# Side-chain replacements in a nanobody against a UPF0033 domain-containing protein

The target was a UPF0033 domain-containing protein from Pseudomonadota.

Target sequence: MADLTIDAKGTNCPIPILKAKKAITTLPKGAVLEILATDPGALPDFQAFCRSTGNTLLEHEETAGTYRFLIKHTSA

Starting nanobody, numbered sequentially along the chain: QLQLVESGGGLVQAGGSLRLSCTASGSTEAMGWFRQGPGKEREFVAYIAIRYDFIYYADSVKGRFTISRDNAKNTLYLQMNSLKSEDTAVYYCAALESYDSNELVWGKGTRVTVSS

All structures and binding outcomes described here were computed rather than measured.

## 1. Candidate L104F

Variant L104F behaved in the predictions as a poorer binder than the starting design, which remained the baseline. Binder L104 had rested against I15, a helical residue of the target, whereas the phenylalanine variant could not be placed with confidence. A rigid ring may have been too bulky for this aliphatic contact, although no reliable structure was available to show a clash.

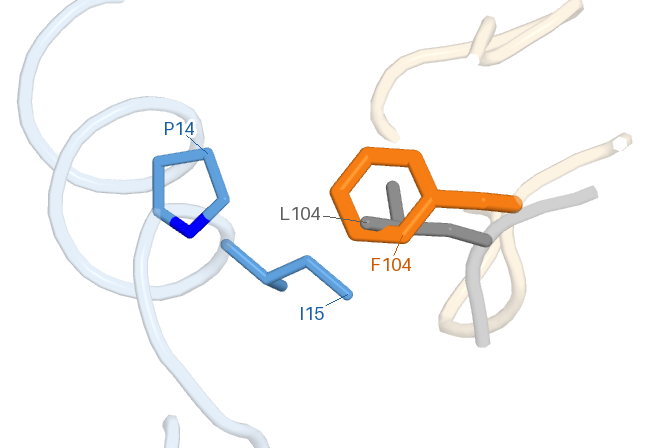
L104F beside target P14 and I15, with the old side chain in gray, the new one in orange and the target's residues in blue. These views use one predicted model apiece and draw its polar contacts as dashes; the text follows the consensus of the predictions, so the two can differ.

## 2. Candidate L104I

For L104I, the predicted outcome was a loss of affinity. The leucine's contact with target I15 again gave way to an uncertain binding geometry, and L104 was retained. Isoleucine has the same volume as leucine but branches closer to the backbone, which suggested that shape mattered here as well as size and hydrophobicity.

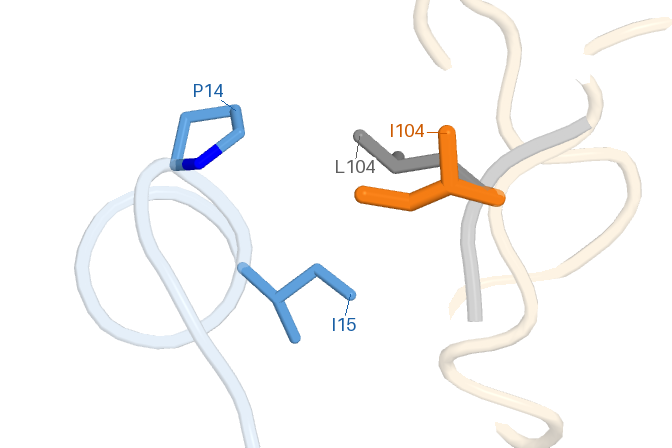
L104I, laid onto the earlier design's pose, beside target P14 and I15.

## 3. Candidate Y52D

The Y52D variant was predicted to bind about as tightly as the baseline. Binder Y52 had lain against K21, K22 and T25 on a target helix. Aspartate exchanged that packing for a salt bridge with K21, while binder L96 gained a contact with target L18. The gains may simply have offset the lost packing, and the replacement was not carried forward.

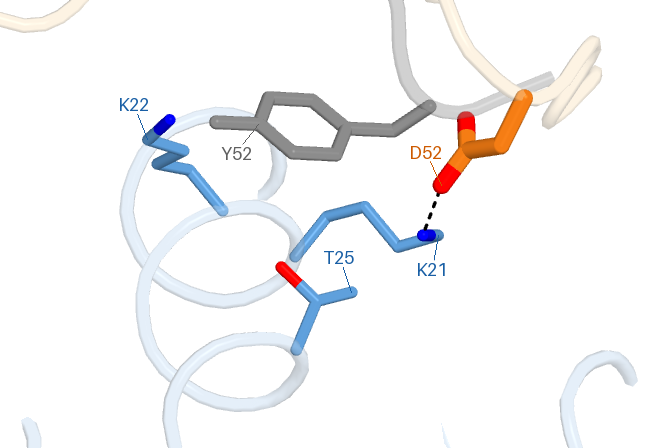
Y52D with target K21, K22 and T25.

## 4. Candidate Y47M

With Y47M in place, the baseline was outperformed in predicted binding. Methionine at this framework position touched the same target residues as tyrosine, P14 and L18, so the contacts alone did not explain the gain. A flexible, nonpolar chain may have followed the proline and leucine surfaces more closely than a flat ring could. The Y47M design became the baseline.

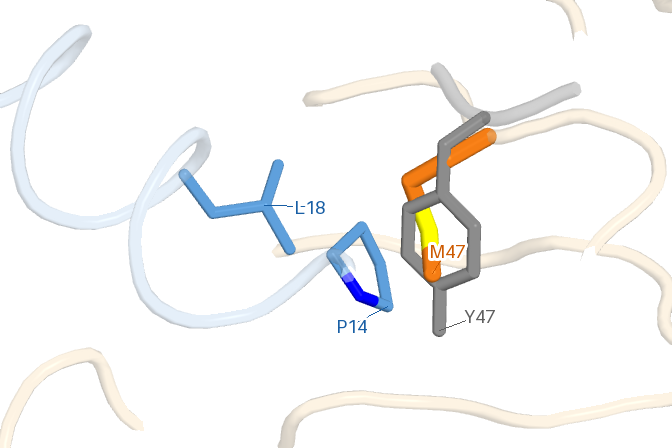
Y47M with target P14 and L18.

## 5. Candidate E103D

Judged against the baseline, E103D conferred no appreciable change in modelled binding. Binder E103 only grazed target I15, as did the aspartate. Shortening a peripheral side chain by a methylene group while preserving its charge apparently altered little, and E103 stayed.

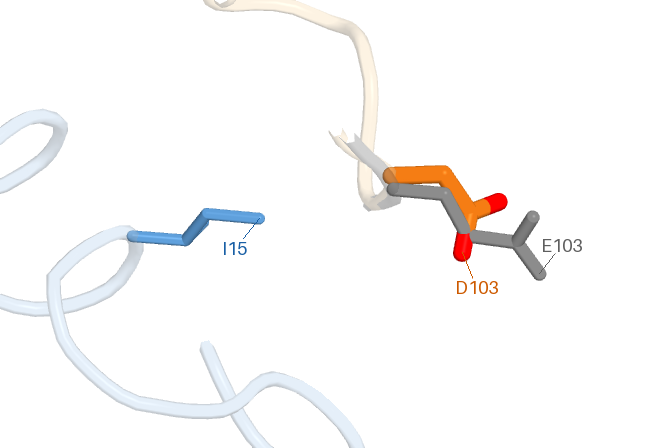
E103D near target I15.

## 6. Candidate Y99E

The predicted grip of the Y99E variant on the target loosened sharply. Y99, in the binder's third hypervariable loop, had leaned on target L18 and K22 and made a backbone hydrogen bond to K19. Glutamate kept contact with K22 and formed a salt bridge to it, but gave up L18 and the hydrogen bond.

Binder S101 also lost its backbone hydrogen bond to target K19, and binder Y52 parted from target T25. An ion pair seemed a poor exchange for this network, and the replacement was dropped.

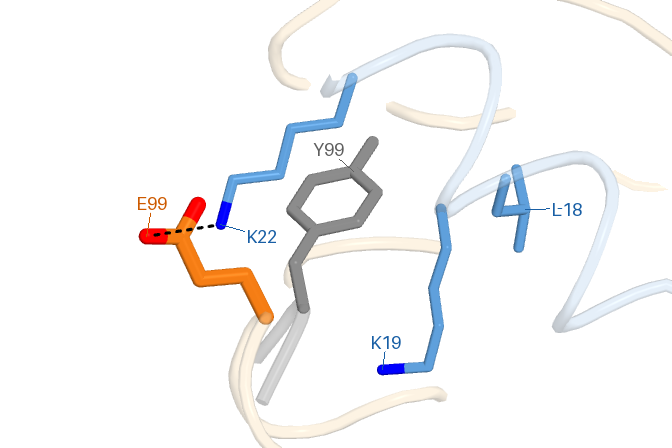
Y99E with target L18, K19 and K22.

## 7. Candidate Y99R

Variant Y99R was modelled as a severely compromised binder and was set aside. Where tyrosine had engaged target L18, K19 and K22, arginine yielded no dependable arrangement of the complex. Repulsion from the lysines was plausible, but because glutamate had also fared badly, losing an uncharged packing surface was the likelier common cause.

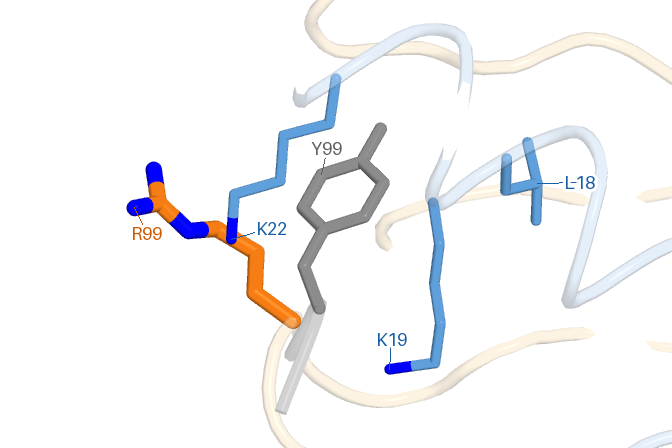
Y99R with target L18, K19 and K22.

## 8. Candidate S101Y

For S101Y, the computed affinity was essentially unchanged. Tyrosine preserved the backbone hydrogen bond that serine had made to target K19, although binder L96 lost touch with target I15. A main-chain bond need not depend on the side chain, which probably explained the tolerance. The ring found no partner of its own, and the baseline kept S101.

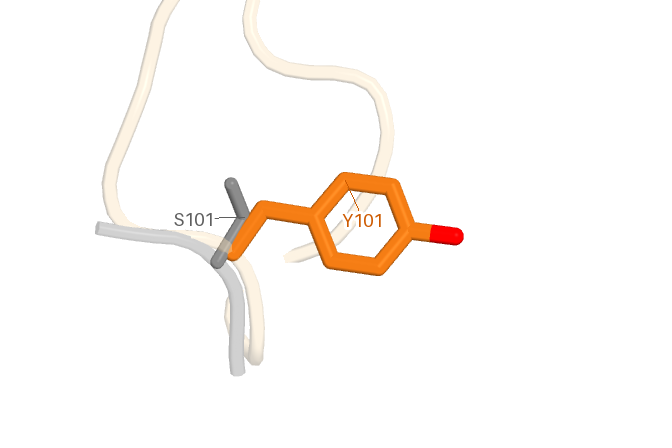
S101Y, with no target residue close enough to be drawn.

## 9. Candidate Y99W

The Y99W variant was expected to bind less tightly than the baseline. Tryptophan reproduced the tyrosine's packing against target L18 and K22 and its backbone hydrogen bond to K19, but binder L96 no longer reached target I15. That same loss had been tolerated with S101Y, so it was an incomplete explanation. The larger indole may have fitted the helix less well, and it was not adopted.

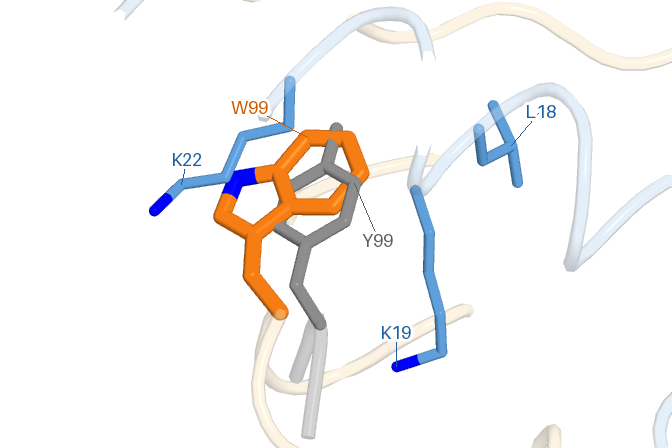
Y99W with target L18, K19 and K22.

## 10. Candidate Y99I

When Y99I was introduced, the baseline remained the better predicted binder. Isoleucine retained the contacts with target L18 and K22 and the backbone hydrogen bond to K19, and it also pressed against K19. Binder F54 newly reached target L18, and binder D100 formed a salt bridge with target K22.

In exchange, binder A30 left target L18, binder L104 left target I15, and binder S101 lost its backbone bond to K19. The branched side chain appeared to have rearranged the interface at a net cost.

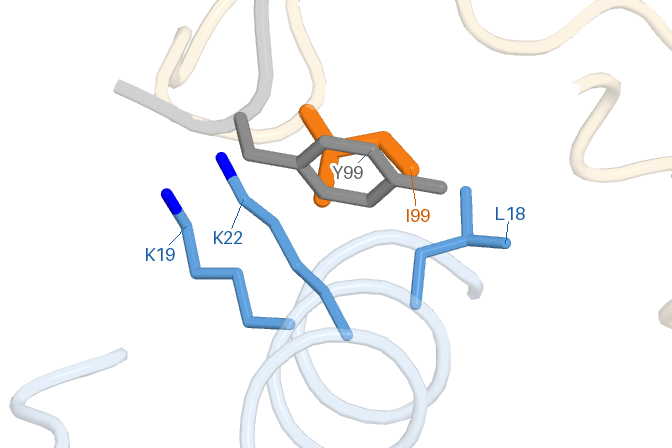
Y99I with target L18, K19 and K22.

## 11. Candidate L104M

Relative to the baseline, L104M conferred diminished binding in the model. Methionine met target I15 just as leucine had, leaving no changed contact to account for the decline. Taken with the phenylalanine and isoleucine results, this pointed to a preference for the particular shape of leucine, which was kept.

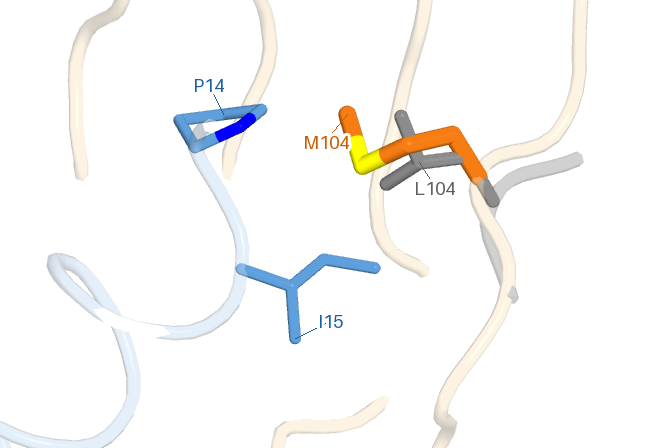
L104M beside target P14 and I15.

## 12. Candidate D100W

The computed hold of the D100W variant on the target weakened greatly. Binder D100 had only brushed target K19, yet with tryptophan the binding mode could not be established. So light a contact did not explain so large an effect. Aspartate may have supported the loop's conformation or complemented the nearby target lysines, and it stayed in the baseline.

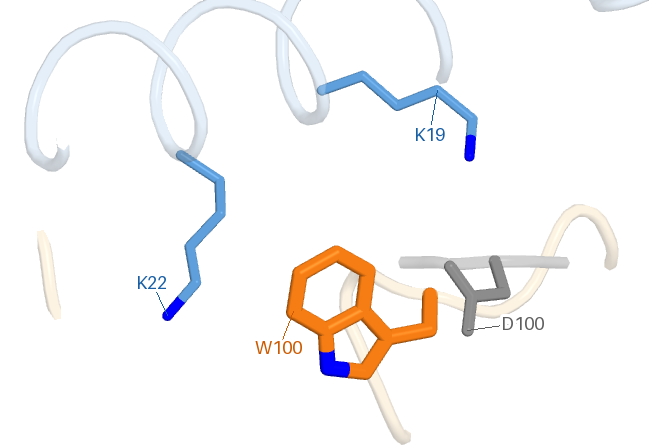
D100W near target K19 and K22.

## 13. Candidate F54S

Variant F54S behaved computationally as a far weaker binder. Binder F54 had nestled among target I17, K21, F49 and T53, a largely nonpolar patch formed by helical residues. Serine offered only a hydrogen bond to K21, and binder Y56 lost its hydrogen bond to target D45. A small polar group presumably could not replace the surface buried by the ring, and F54 was retained.

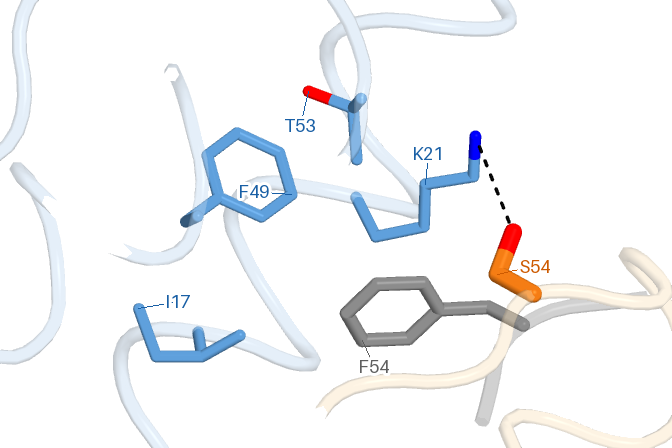
F54S with target I17, K21, F49 and T53.

## 14. Candidate Y99M

For Y99M, the prediction was reduced affinity. Methionine still lay against target L18 and K22, and binder D100 gained a salt bridge with K22, but the backbone hydrogen bonds from binder positions 99 and 101 to target K19 disappeared. The tyrosine, which was kept, seemed to help position the loop in addition to covering nonpolar surface.

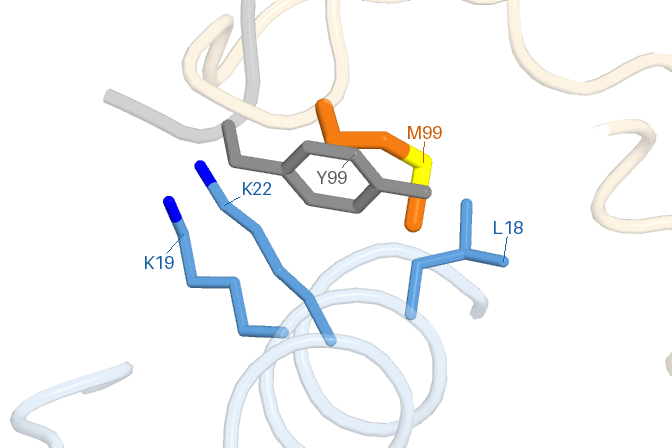
Y99M with target L18, K19 and K22.

## 15. Candidate Y52L

The Y52L variant was predicted to bind more tightly than the baseline. Leucine maintained the tyrosine's packing against target K21 and K22 while relinquishing T25. Lysine carries a long hydrocarbon stem beneath its charge, and a compact aliphatic group may have suited those stems better than tyrosine or aspartate did, although no new contact confirmed this. Y52L joined Y47M in the baseline.

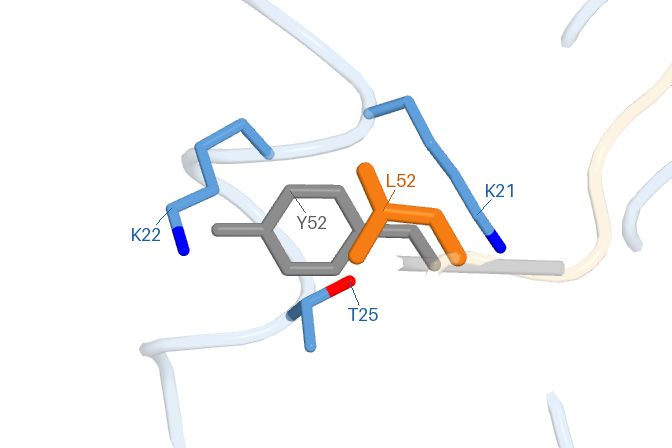
Y52L with target K21, K22 and T25.

## 16. Candidate R51I

With R51I introduced, the baseline was by far the better binder in the predictions, and it stood unchanged. Neither arginine nor isoleucine at binder position 51 touched the target consistently. Nevertheless, binder L96 and Y99 both withdrew from target L18, while binder D100 gained a salt bridge with target K22. The effect was presumably indirect, with R51 helping to organize the loops that made the contacts.

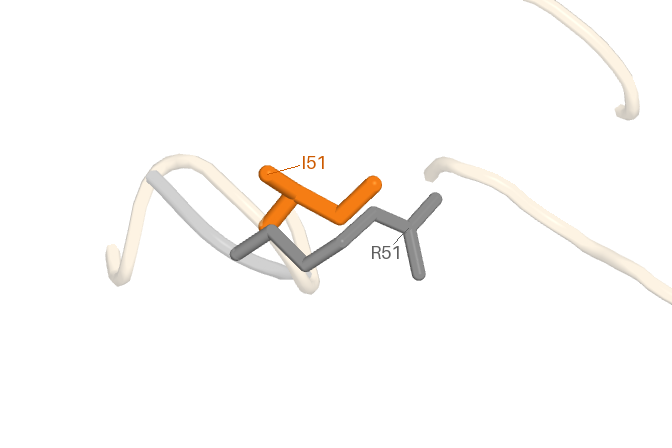
R51I, with no target residue near enough to be drawn.

## 17. Candidate Y56K

Judged against the baseline, Y56K conferred improved binding in the model. Binder Y56 had made a hydrogen bond to D45 on a target helix, and lysine formed a salt bridge with the same residue. A positive charge on a flexible chain probably complemented the carboxylate better than a neutral hydroxyl, and no contact elsewhere was sacrificed. Y56K was carried forward with Y47M and Y52L.

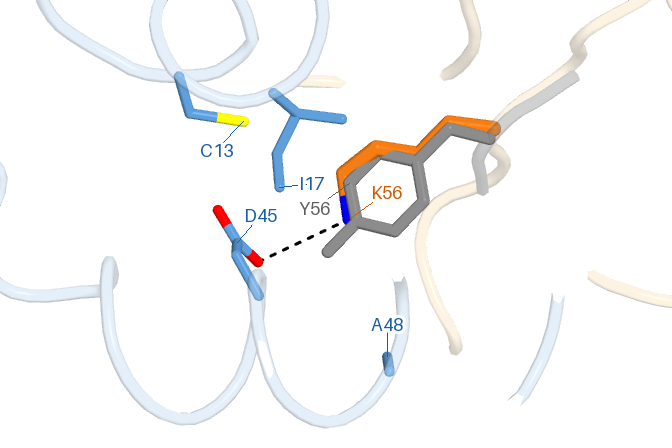
Y56K with target C13, I17, D45 and A48.

## 18. Candidate Y99D

The modelled grip of the Y99D variant slackened drastically, and the replacement was discarded. The tyrosine's packing against target L18 and K22 and its backbone bond to K19 gave way to a complex too uncertain to interpret. Aspartate was probably too short and polar to cover L18, consistent with the large penalties for glutamate and arginine.

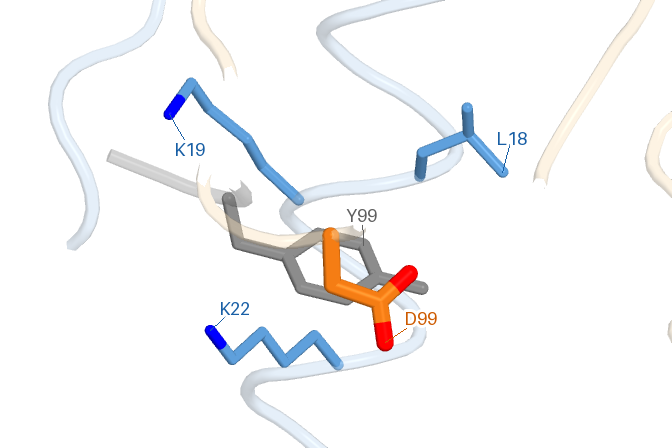
Y99D with target L18, K19 and K22.

## 19. Candidate S101R

Variant S101R behaved in the predictions as a binder roughly equivalent to the baseline. Like serine and tyrosine, arginine made the backbone hydrogen bond to target K19 and added no other contact. This supported the inference that position 101 acted through its main chain, and serine was retained.

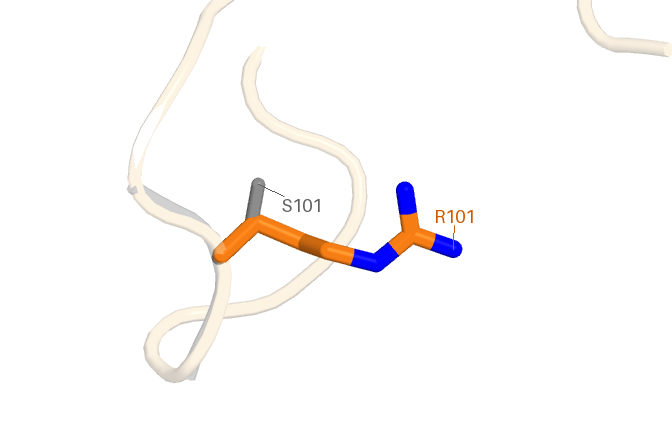
S101R, with no target residue close enough to appear.

## The resulting design

The best design combined Y47M, Y52L and Y56K. It was predicted to bind far better than the starting nanobody, and its interface was modelled with confidence.

Final sequence: QLQLVESGGGLVQAGGSLRLSCTASGSTEAMGWFRQGPGKEREFVAMIAIRLDFIKYADSVKGRFTISRDNAKNTLYLQMNSLKSEDTAVYYCAALESYDSNELVWGKGTRVTVSS

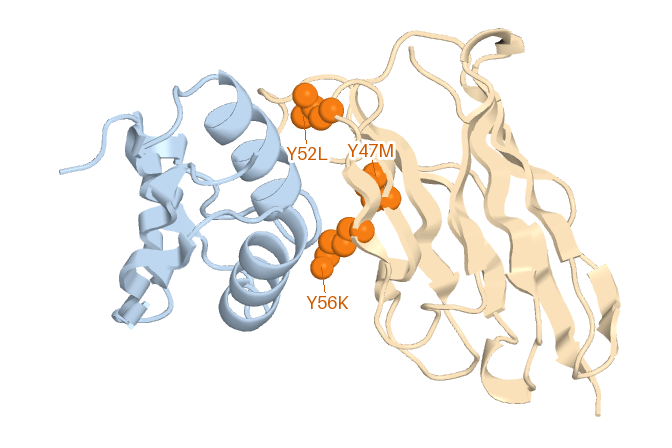
The whole final complex, with the target in pale blue, the binder in pale orange and the side chains that differ from the start as orange spheres.

## What the predictions favored

The predictions favored a binder that covered target P14, I15, I17 and L18 with closely fitting nonpolar groups. Methionine was preferred to tyrosine at binder position 47, over P14 and L18, and phenylalanine was strongly preferred to serine at 54, against I17, K21, F49 and T53. At 104, leucine suited I15 better than any other hydrophobic residue tried. Binder A30, F34, F44, L96 and N102 completed the interface but were never varied.

Around the target's charged residues, the favored choices were leucine at binder position 52, against K21 and K22, and lysine at 56, paired with D45. Position 99 was best served by tyrosine, spanning target L18 and K22 with a backbone bond to K19. The uncharged alternatives tried there lowered predicted binding, and charged ones of either sign lowered it greatly. Binder positions 101 and 103 tolerated the replacements tried without benefiting from them.

The predictions argued against trading packing or backbone hydrogen bonds for salt bridges to the target's lysines, since no candidate that gained such a bridge improved on its baseline. They also favored keeping binder R51 and D100, where hydrophobic replacements were very costly even though the original residues made little or no direct contact with the target.